Researcher: The target is a BON domain-containing protein from Polaromonas.

Target sequence: MPHGSAKQLEEEIAAATDHVLEWIVGIPRRQVQYSINNGWVTLTGRVGLHYKRLHAQEVVAKISGVKGVTNLIDVQPDKAVLS

Starting minibinder: SDEEEDDEDEDELYLKMFSPADSVFIKMIQALLRANKSGGKGAAAIILALLREYWRPYSKVTDAIDNGEDKEAIRALFNELDEAMEKVEAKLAA

Structure prediction before any mutation:
Amino acid sequence: MPHGSAKQLEEEIAAATDHVLEWIVGIPRRQVQYSINNGWVTLTGRVGLHYKRLHAQEVVAKISGVKGVTNLIDVQPDKAVLS
Amino acid sequence: SDEEEDDEDEDELYLKMFSPADSVFIKMIQALLRANKSGGKGAAAIILALLREYWRPYSKVTDAIDNGEDKEAIRALFNELDEAMEKVEAKLAA
Repeated sequence: MPHGSAKQLEEEIAAATDHVLEWIVGIPRRQVQYSINNGWVTLTGRVGLHYKRLHAQEVVAKISGVKGVTNLIDVQPDKAVLS
Repeated sequence: SDEEEDDEDEDELYLKMFSPADSVFIKMIQALLRANKSGGKGAAAIILALLREYWRPYSKVTDAIDNGEDKEAIRALFNELDEAMEKVEAKLAA
């Protein structure tokens, strides 16, 4: 089994996810992160509005090659909560 | 409950209205990445220009939702986004 083919797919999905989360969701990349395993994308991080959490999952699920999305994004106000 | 409009109902509606535009945007991003890998410099530049133009009507919708504008105002902005989406999709097919 070639070691590079699965990694190439993951790299293509990762690059697409980077752009999608930055441009479509309207959240700086550092607020939402992802990991990819065999076409399965796991989303983590924090957003301030419920629709943005769901929006991130929907757009990532549309990326070619993504088999599924696990959404672990937390919905809470900005970091002003802990001062 | 079922008869009350709450924020979650509006969130699901907005997600559905975003869905066609998101599909076009994802096509643009994947086309850009493919063009960069194959050395299609002219195609990549065109797609980047479309991404920048498409972002404006998209951001108007997100701003309106964030500012709590009226549903009618938000829907009108989604209609503008839909029009932009159709133009961009036609250019991507060219």

Modeller: All structures and binding effects here are computed predictions rather than measurements.

Researcher: The first mutant is R to K at binder position 52, in helix 2. The arginine rests against target W23.

Modeller: Predicted binding is about the same, so the starting design remains the baseline. Lysine only grazes W23, which suggests that this contact contributes little.

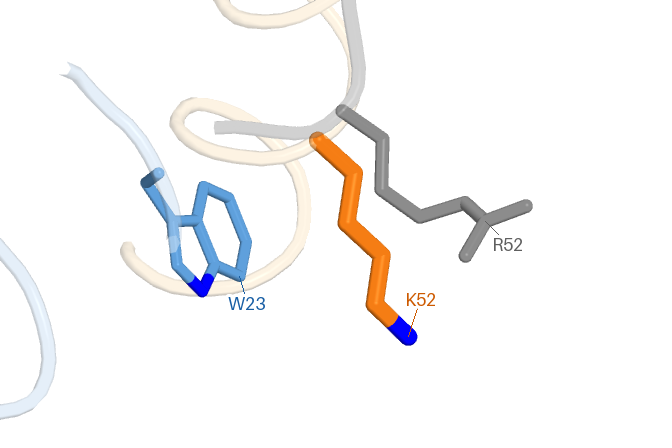
R to K at position 52 beside target W23, with the old side chain gray, the new one orange and target residues blue. Here and below, any dashes link polar atoms that lie close in one sampled model; the text goes by what most predictions agree on, which may be fewer bonds.

Researcher: What about D to N at position 11, in helix 1, where the aspartate lies against target Y51?

Modeller: The prediction is essentially unchanged, and the baseline stays. Asparagine has a similar shape and still meets Y51, so the negative charge seems dispensable.

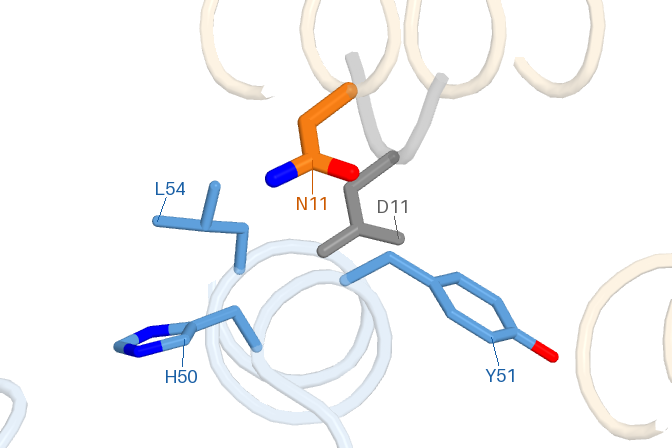
D to N at position 11, with target H50, Y51 and L54.

Researcher: And S to F at position 19, in helix 1? The serine hydrogen-bonds to target K62.

Modeller: That mutant is predicted to bind far worse and cannot be placed reliably on the target. Phenylalanine lacks the hydroxyl for that bond, and its ring may be too bulky here.

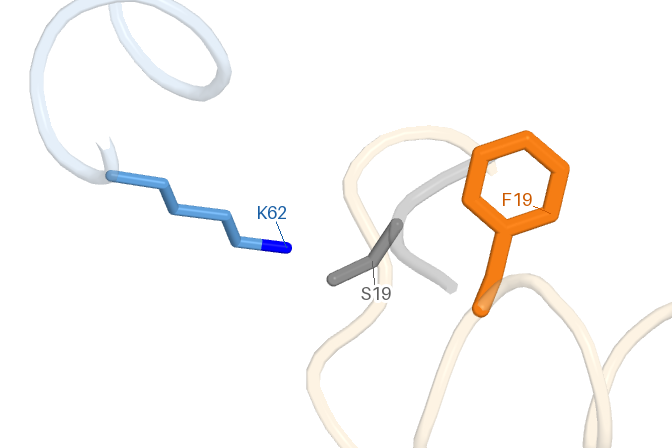
S to F at position 19, with target K62.

Researcher: Next is Y to I at position 14, in helix 1. The tyrosine makes no lasting contact with the target.

Modeller: This one is predicted to bind better and becomes the baseline. Isoleucine settles against target Y51, probably because its compact, branched side chain can cover the ring where tyrosine does not.

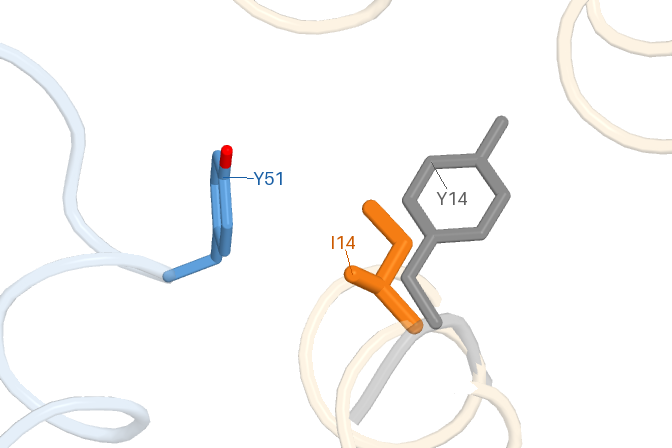
Y to I at position 14, with target Y51.

Researcher: What does S to A at position 38 do? This helix 1 serine has no consistent target partner.

Modeller: It makes no real difference to predicted binding, so I14 is still the only edit kept. Alanine also stays clear of the target.

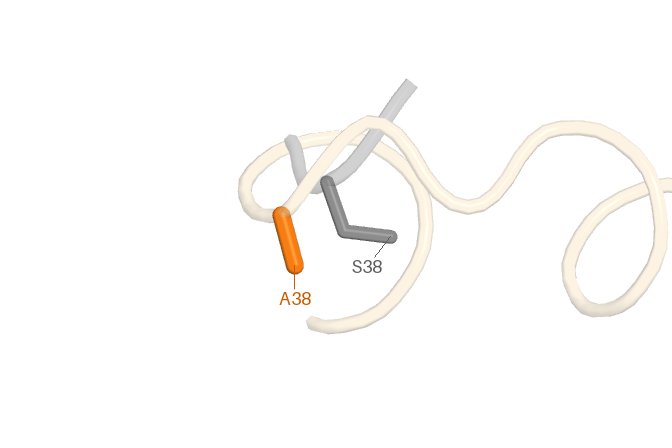
S to A at position 38, with no target residue near enough to draw.

Researcher: How about I to L at position 26, in helix 1? The isoleucine sits against target V59, K62 and I63.

Modeller: It is predicted to bind about as well as the baseline, which stands. Leucine keeps V59 and K62 but loses I63. Binder S23 loses its hydrogen bond to K62, and binder D22 shifts its packing from K62 to target H55. A similarly sized hydrophobic residue apparently serves this patch adequately.

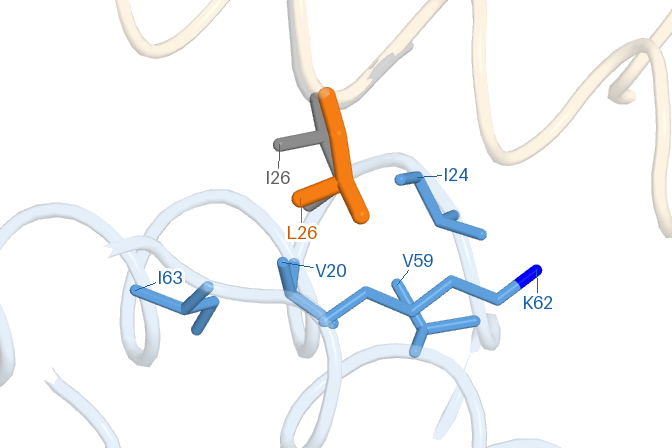
I to L at position 26, with target V20, I24, V59, K62 and I63.

Researcher: Then L to I at position 32, in helix 1, where leucine just brushes target H19?

Modeller: Predicted binding holds level, and the edit is not kept. Isoleucine makes no lasting contact, and binder I29 slips off target A16. Neither contact seems to matter much.

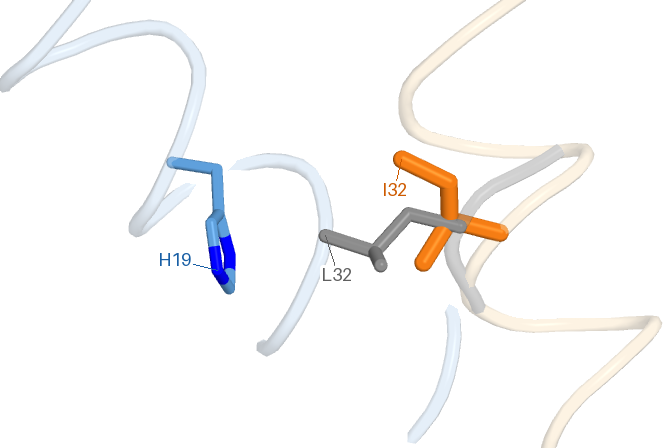
L to I at position 32, with target H19.

Researcher: Now I to V at position 26, with T to R at 62 and D to E at 66 in helix 2. Binder I26 covers target V59, K62 and I63, binder T62 grazes target Y51, and binder D66 forms a salt bridge with target K52.

Modeller: The combination is predicted to bind far worse. The binder sits differently, and none of the new residues holds on to the target. Lost hydrophobic packing and the lost salt bridge are plausible causes, but the edits cannot be separated.

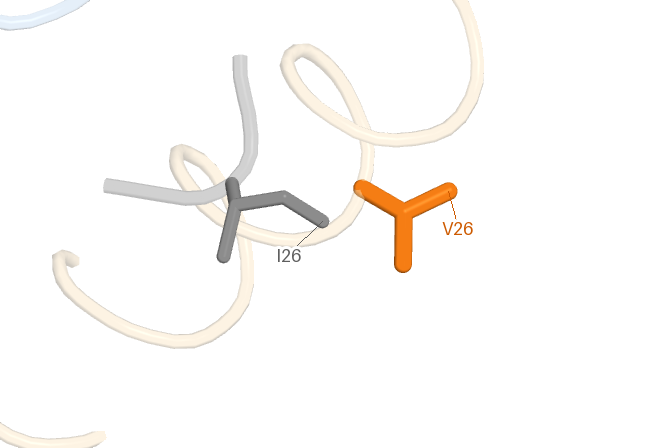
I to V at position 26, with the old binder laid onto the new pose and no target residue near enough to draw.

Researcher: What about L to R at position 32, again replacing the leucine that brushes target H19?

Modeller: Worse binding is predicted. The binder adopts another orientation, with arginine touching and hydrogen-bonding to target H50. A charge here may disfavor the original arrangement, and the new bond does not appear to compensate.

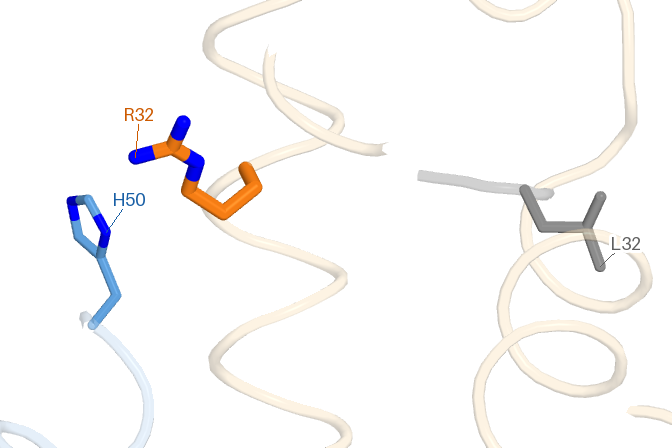
L to R at position 32 with target H50, the old binder laid onto the new pose.

Researcher: And Y to A at position 58, in helix 2? The tyrosine leans on target I24 and hydrogen-bonds to target H55.

Modeller: It is predicted to bind far worse, with no dependable placement. Alanine has neither ring nor hydroxyl, so this likely removes an anchor joining hydrophobic and polar parts of the site.

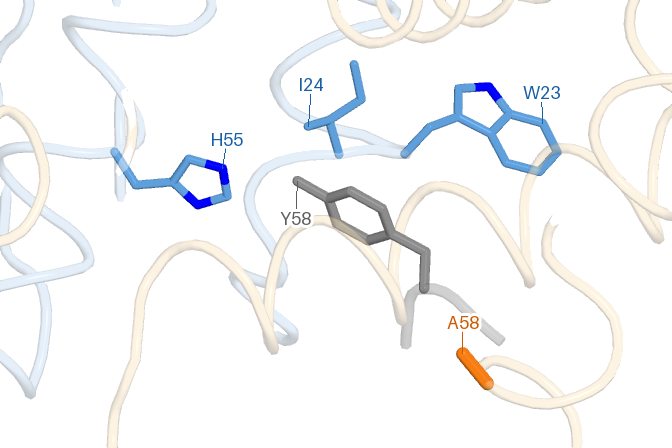
Y to A at position 58, laid onto the earlier pose, with target W23, I24 and H55.

Researcher: Take Q to E at position 30 and L to Q at 32 in helix 1, plus L to I at 51 in helix 2. The old residues make only slight contact: Q30 with target I63 and S64, L32 with H19, and L51 with W23.

Modeller: This mutant is predicted to bind worse, so the baseline holds. The binder shifts, and no edited residue keeps a stable contact. Such slight starting contacts don't explain the drop or single out an edit.

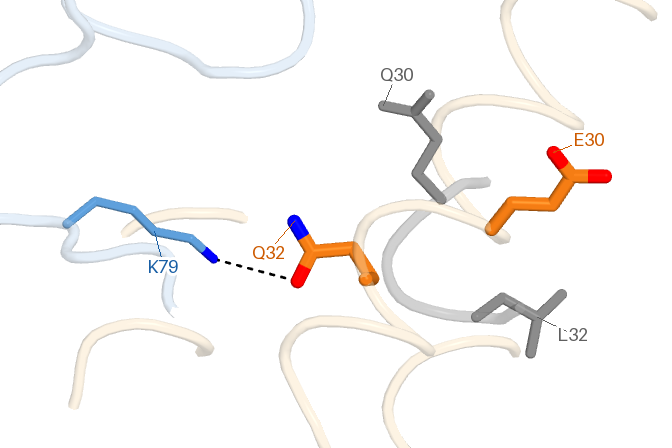
L to Q at position 32 and Q to E at 30 with target K79, the old binder laid onto the new pose.

Researcher: Next come D to E at position 11, F to E at 18 and T to L at 62. In the baseline, D11 hydrogen-bonds to target H50 and touches Y51, F18 in helix 1 lies against target H55, and T62 grazes Y51.

Modeller: Together they are predicted to bind far worse, and the complex has no trustworthy arrangement. Replacing an aromatic ring with a charge beside H55 could be costly, though that edit is never seen alone.

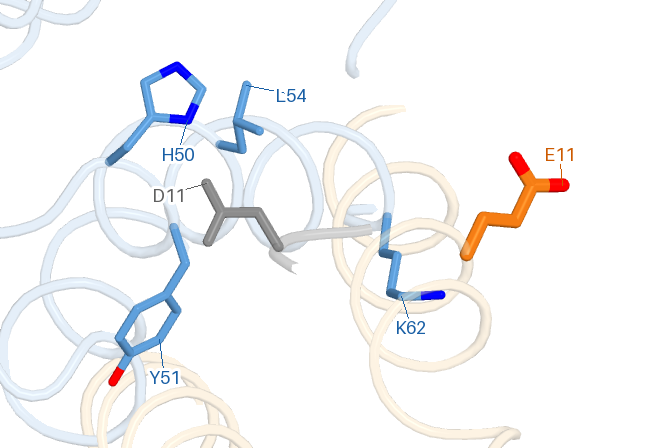
D to E at position 11, laid onto the earlier pose, with target H50, Y51, L54 and K62.

Researcher: What of D to Y at position 11, D to E at 22 and W to F at 55? D11 meets target H50 and Y51. D22, in helix 1, hydrogen-bonds to target H55 and touches V59 and K62. W55, in helix 2, rests on target W23 and hydrogen-bonds to its backbone.

Modeller: The prediction is for worse binding. Y11 lies against H50 and Y51, while E22 keeps H55 and V59 and forms a salt bridge with K62. F55 lacks tryptophan's hydrogen-bond donor and only skims W23. Binder I29 and D66 gain contacts, but I14 leaves Y51, I29 leaves A16 and S23 loses its bond to K62. The losses may outweigh the gains.

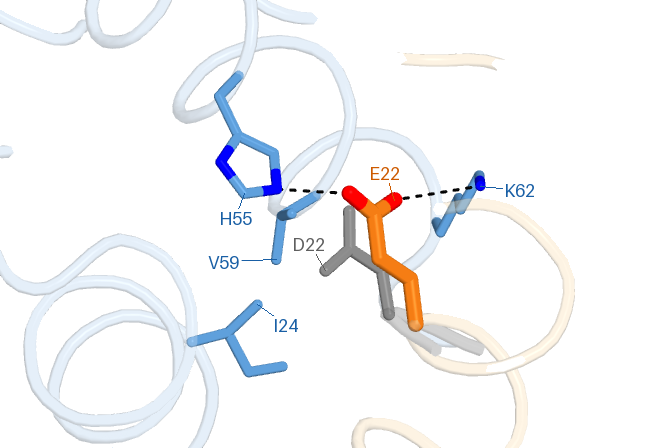
D to E at position 22, with target I24, H55, V59 and K62.

Researcher: And K to R at position 37, in helix 1, where lysine forms a salt bridge with target E12?

Modeller: Predicted binding hardly moves, and the baseline stays. Arginine preserves the bridge, so either positive residue seems to suit. Binder D66 also picks up target L49.

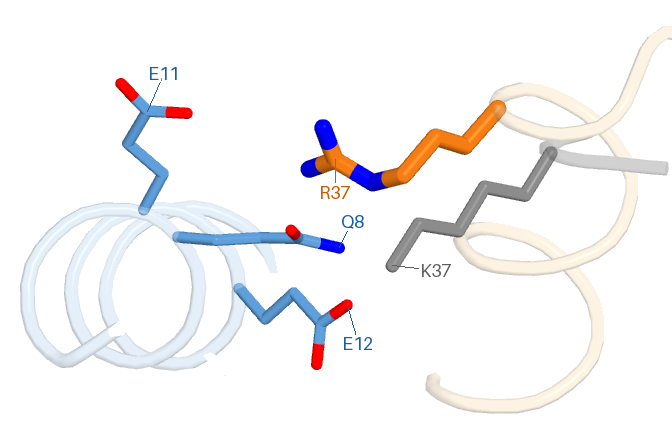
K to R at position 37, with target Q8, E11 and E12.

Researcher: Consider D to E at position 22, F to N at 25 and L to I at 33, all in helix 1. D22 meets target H55, V59 and K62, F25 covers W23 and I24, and L33 covers A15 and A16.

Modeller: They are predicted to bind far worse, leaving the binder's position uncertain. Small, polar asparagine is probably a poor match for W23 and I24, but the other edits may contribute.

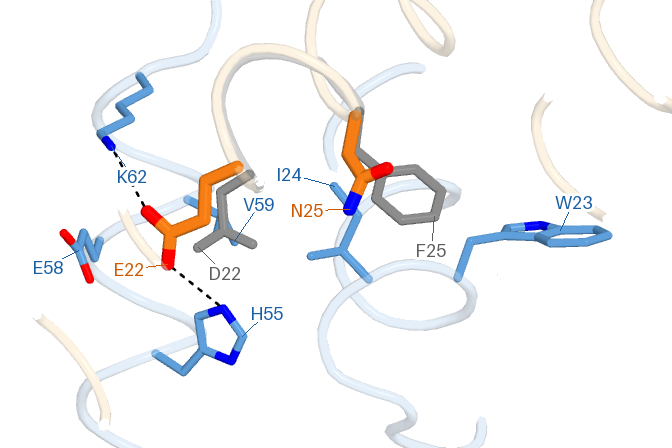
D to E at position 22 and F to N at 25, with target W23, I24, H55, E58, V59 and K62.

Researcher: What about D to S at position 22, L to W at 32 and T to R at 62? D22 hydrogen-bonds to target H55 and touches V59 and K62, while L32 brushes H19 and T62 grazes Y51.

Modeller: This mutant is predicted to bind far better and becomes the baseline. S22 makes only light contact. W32 lies against target H19 and W23, and R62 reaches target V25 and G26 while hydrogen-bonding to the W23 backbone. Binder I29 trades A16 for W23 and I24, binder W55 leaves W23, and the S19 backbone gains a bond to target K62. The larger side chains plausibly enclose W23 better, but no edit earns the credit alone. R62 also appears in an earlier combination predicted to bind far worse, so context matters.

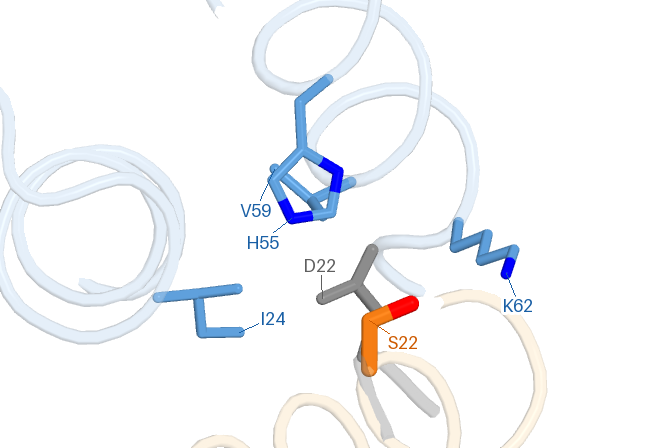
D to S at position 22, with target I24, H55, V59 and K62.

Researcher: Which design is best overall?

Modeller: That last mutant, which carries I14, S22, W32 and R62. It is predicted to bind far better than the start, with a confidently modelled interface.

Final sequence: SDEEEDDEDEDELILKMFSPASSVFIKMIQAWLRANKSGGKGAAAIILALLREYWRPYSKVRDAIDNGEDKEAIRALFNELDEAMEKVEAKLAA

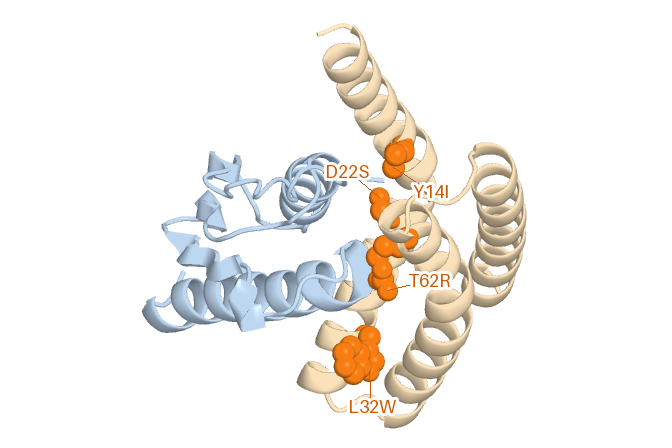
The final complex, with the target pale blue, the binder pale orange and side chains that differ from the start as orange spheres.

Researcher: So what does this target want from a binder?

Modeller: The predictions favor broad hydrophobic coverage supported by polar contacts. Binder I14 and I65 meet target Y51, L15 and F18 meet H55, and isoleucine or leucine at 26 covers V59 and K62. Binder F25, I29 and L33 cover the target helix from A15 to I24, with W32 and R62 around W23 favored as a set with S22.

Single edits argue most strongly for a small hydrogen-bonding residue at 19, facing target K62, and tyrosine at 58, linking target I24 and H55. The best design also keeps a positive charge at 37 for target E12 and aspartate at 66 for target K52.

The predictions disfavor a bulky ring at 19, a truncated side chain at 58 and arginine at 32. On the weaker evidence of combined edits, they also disfavor making the aromatic residues at 18 and 25 polar.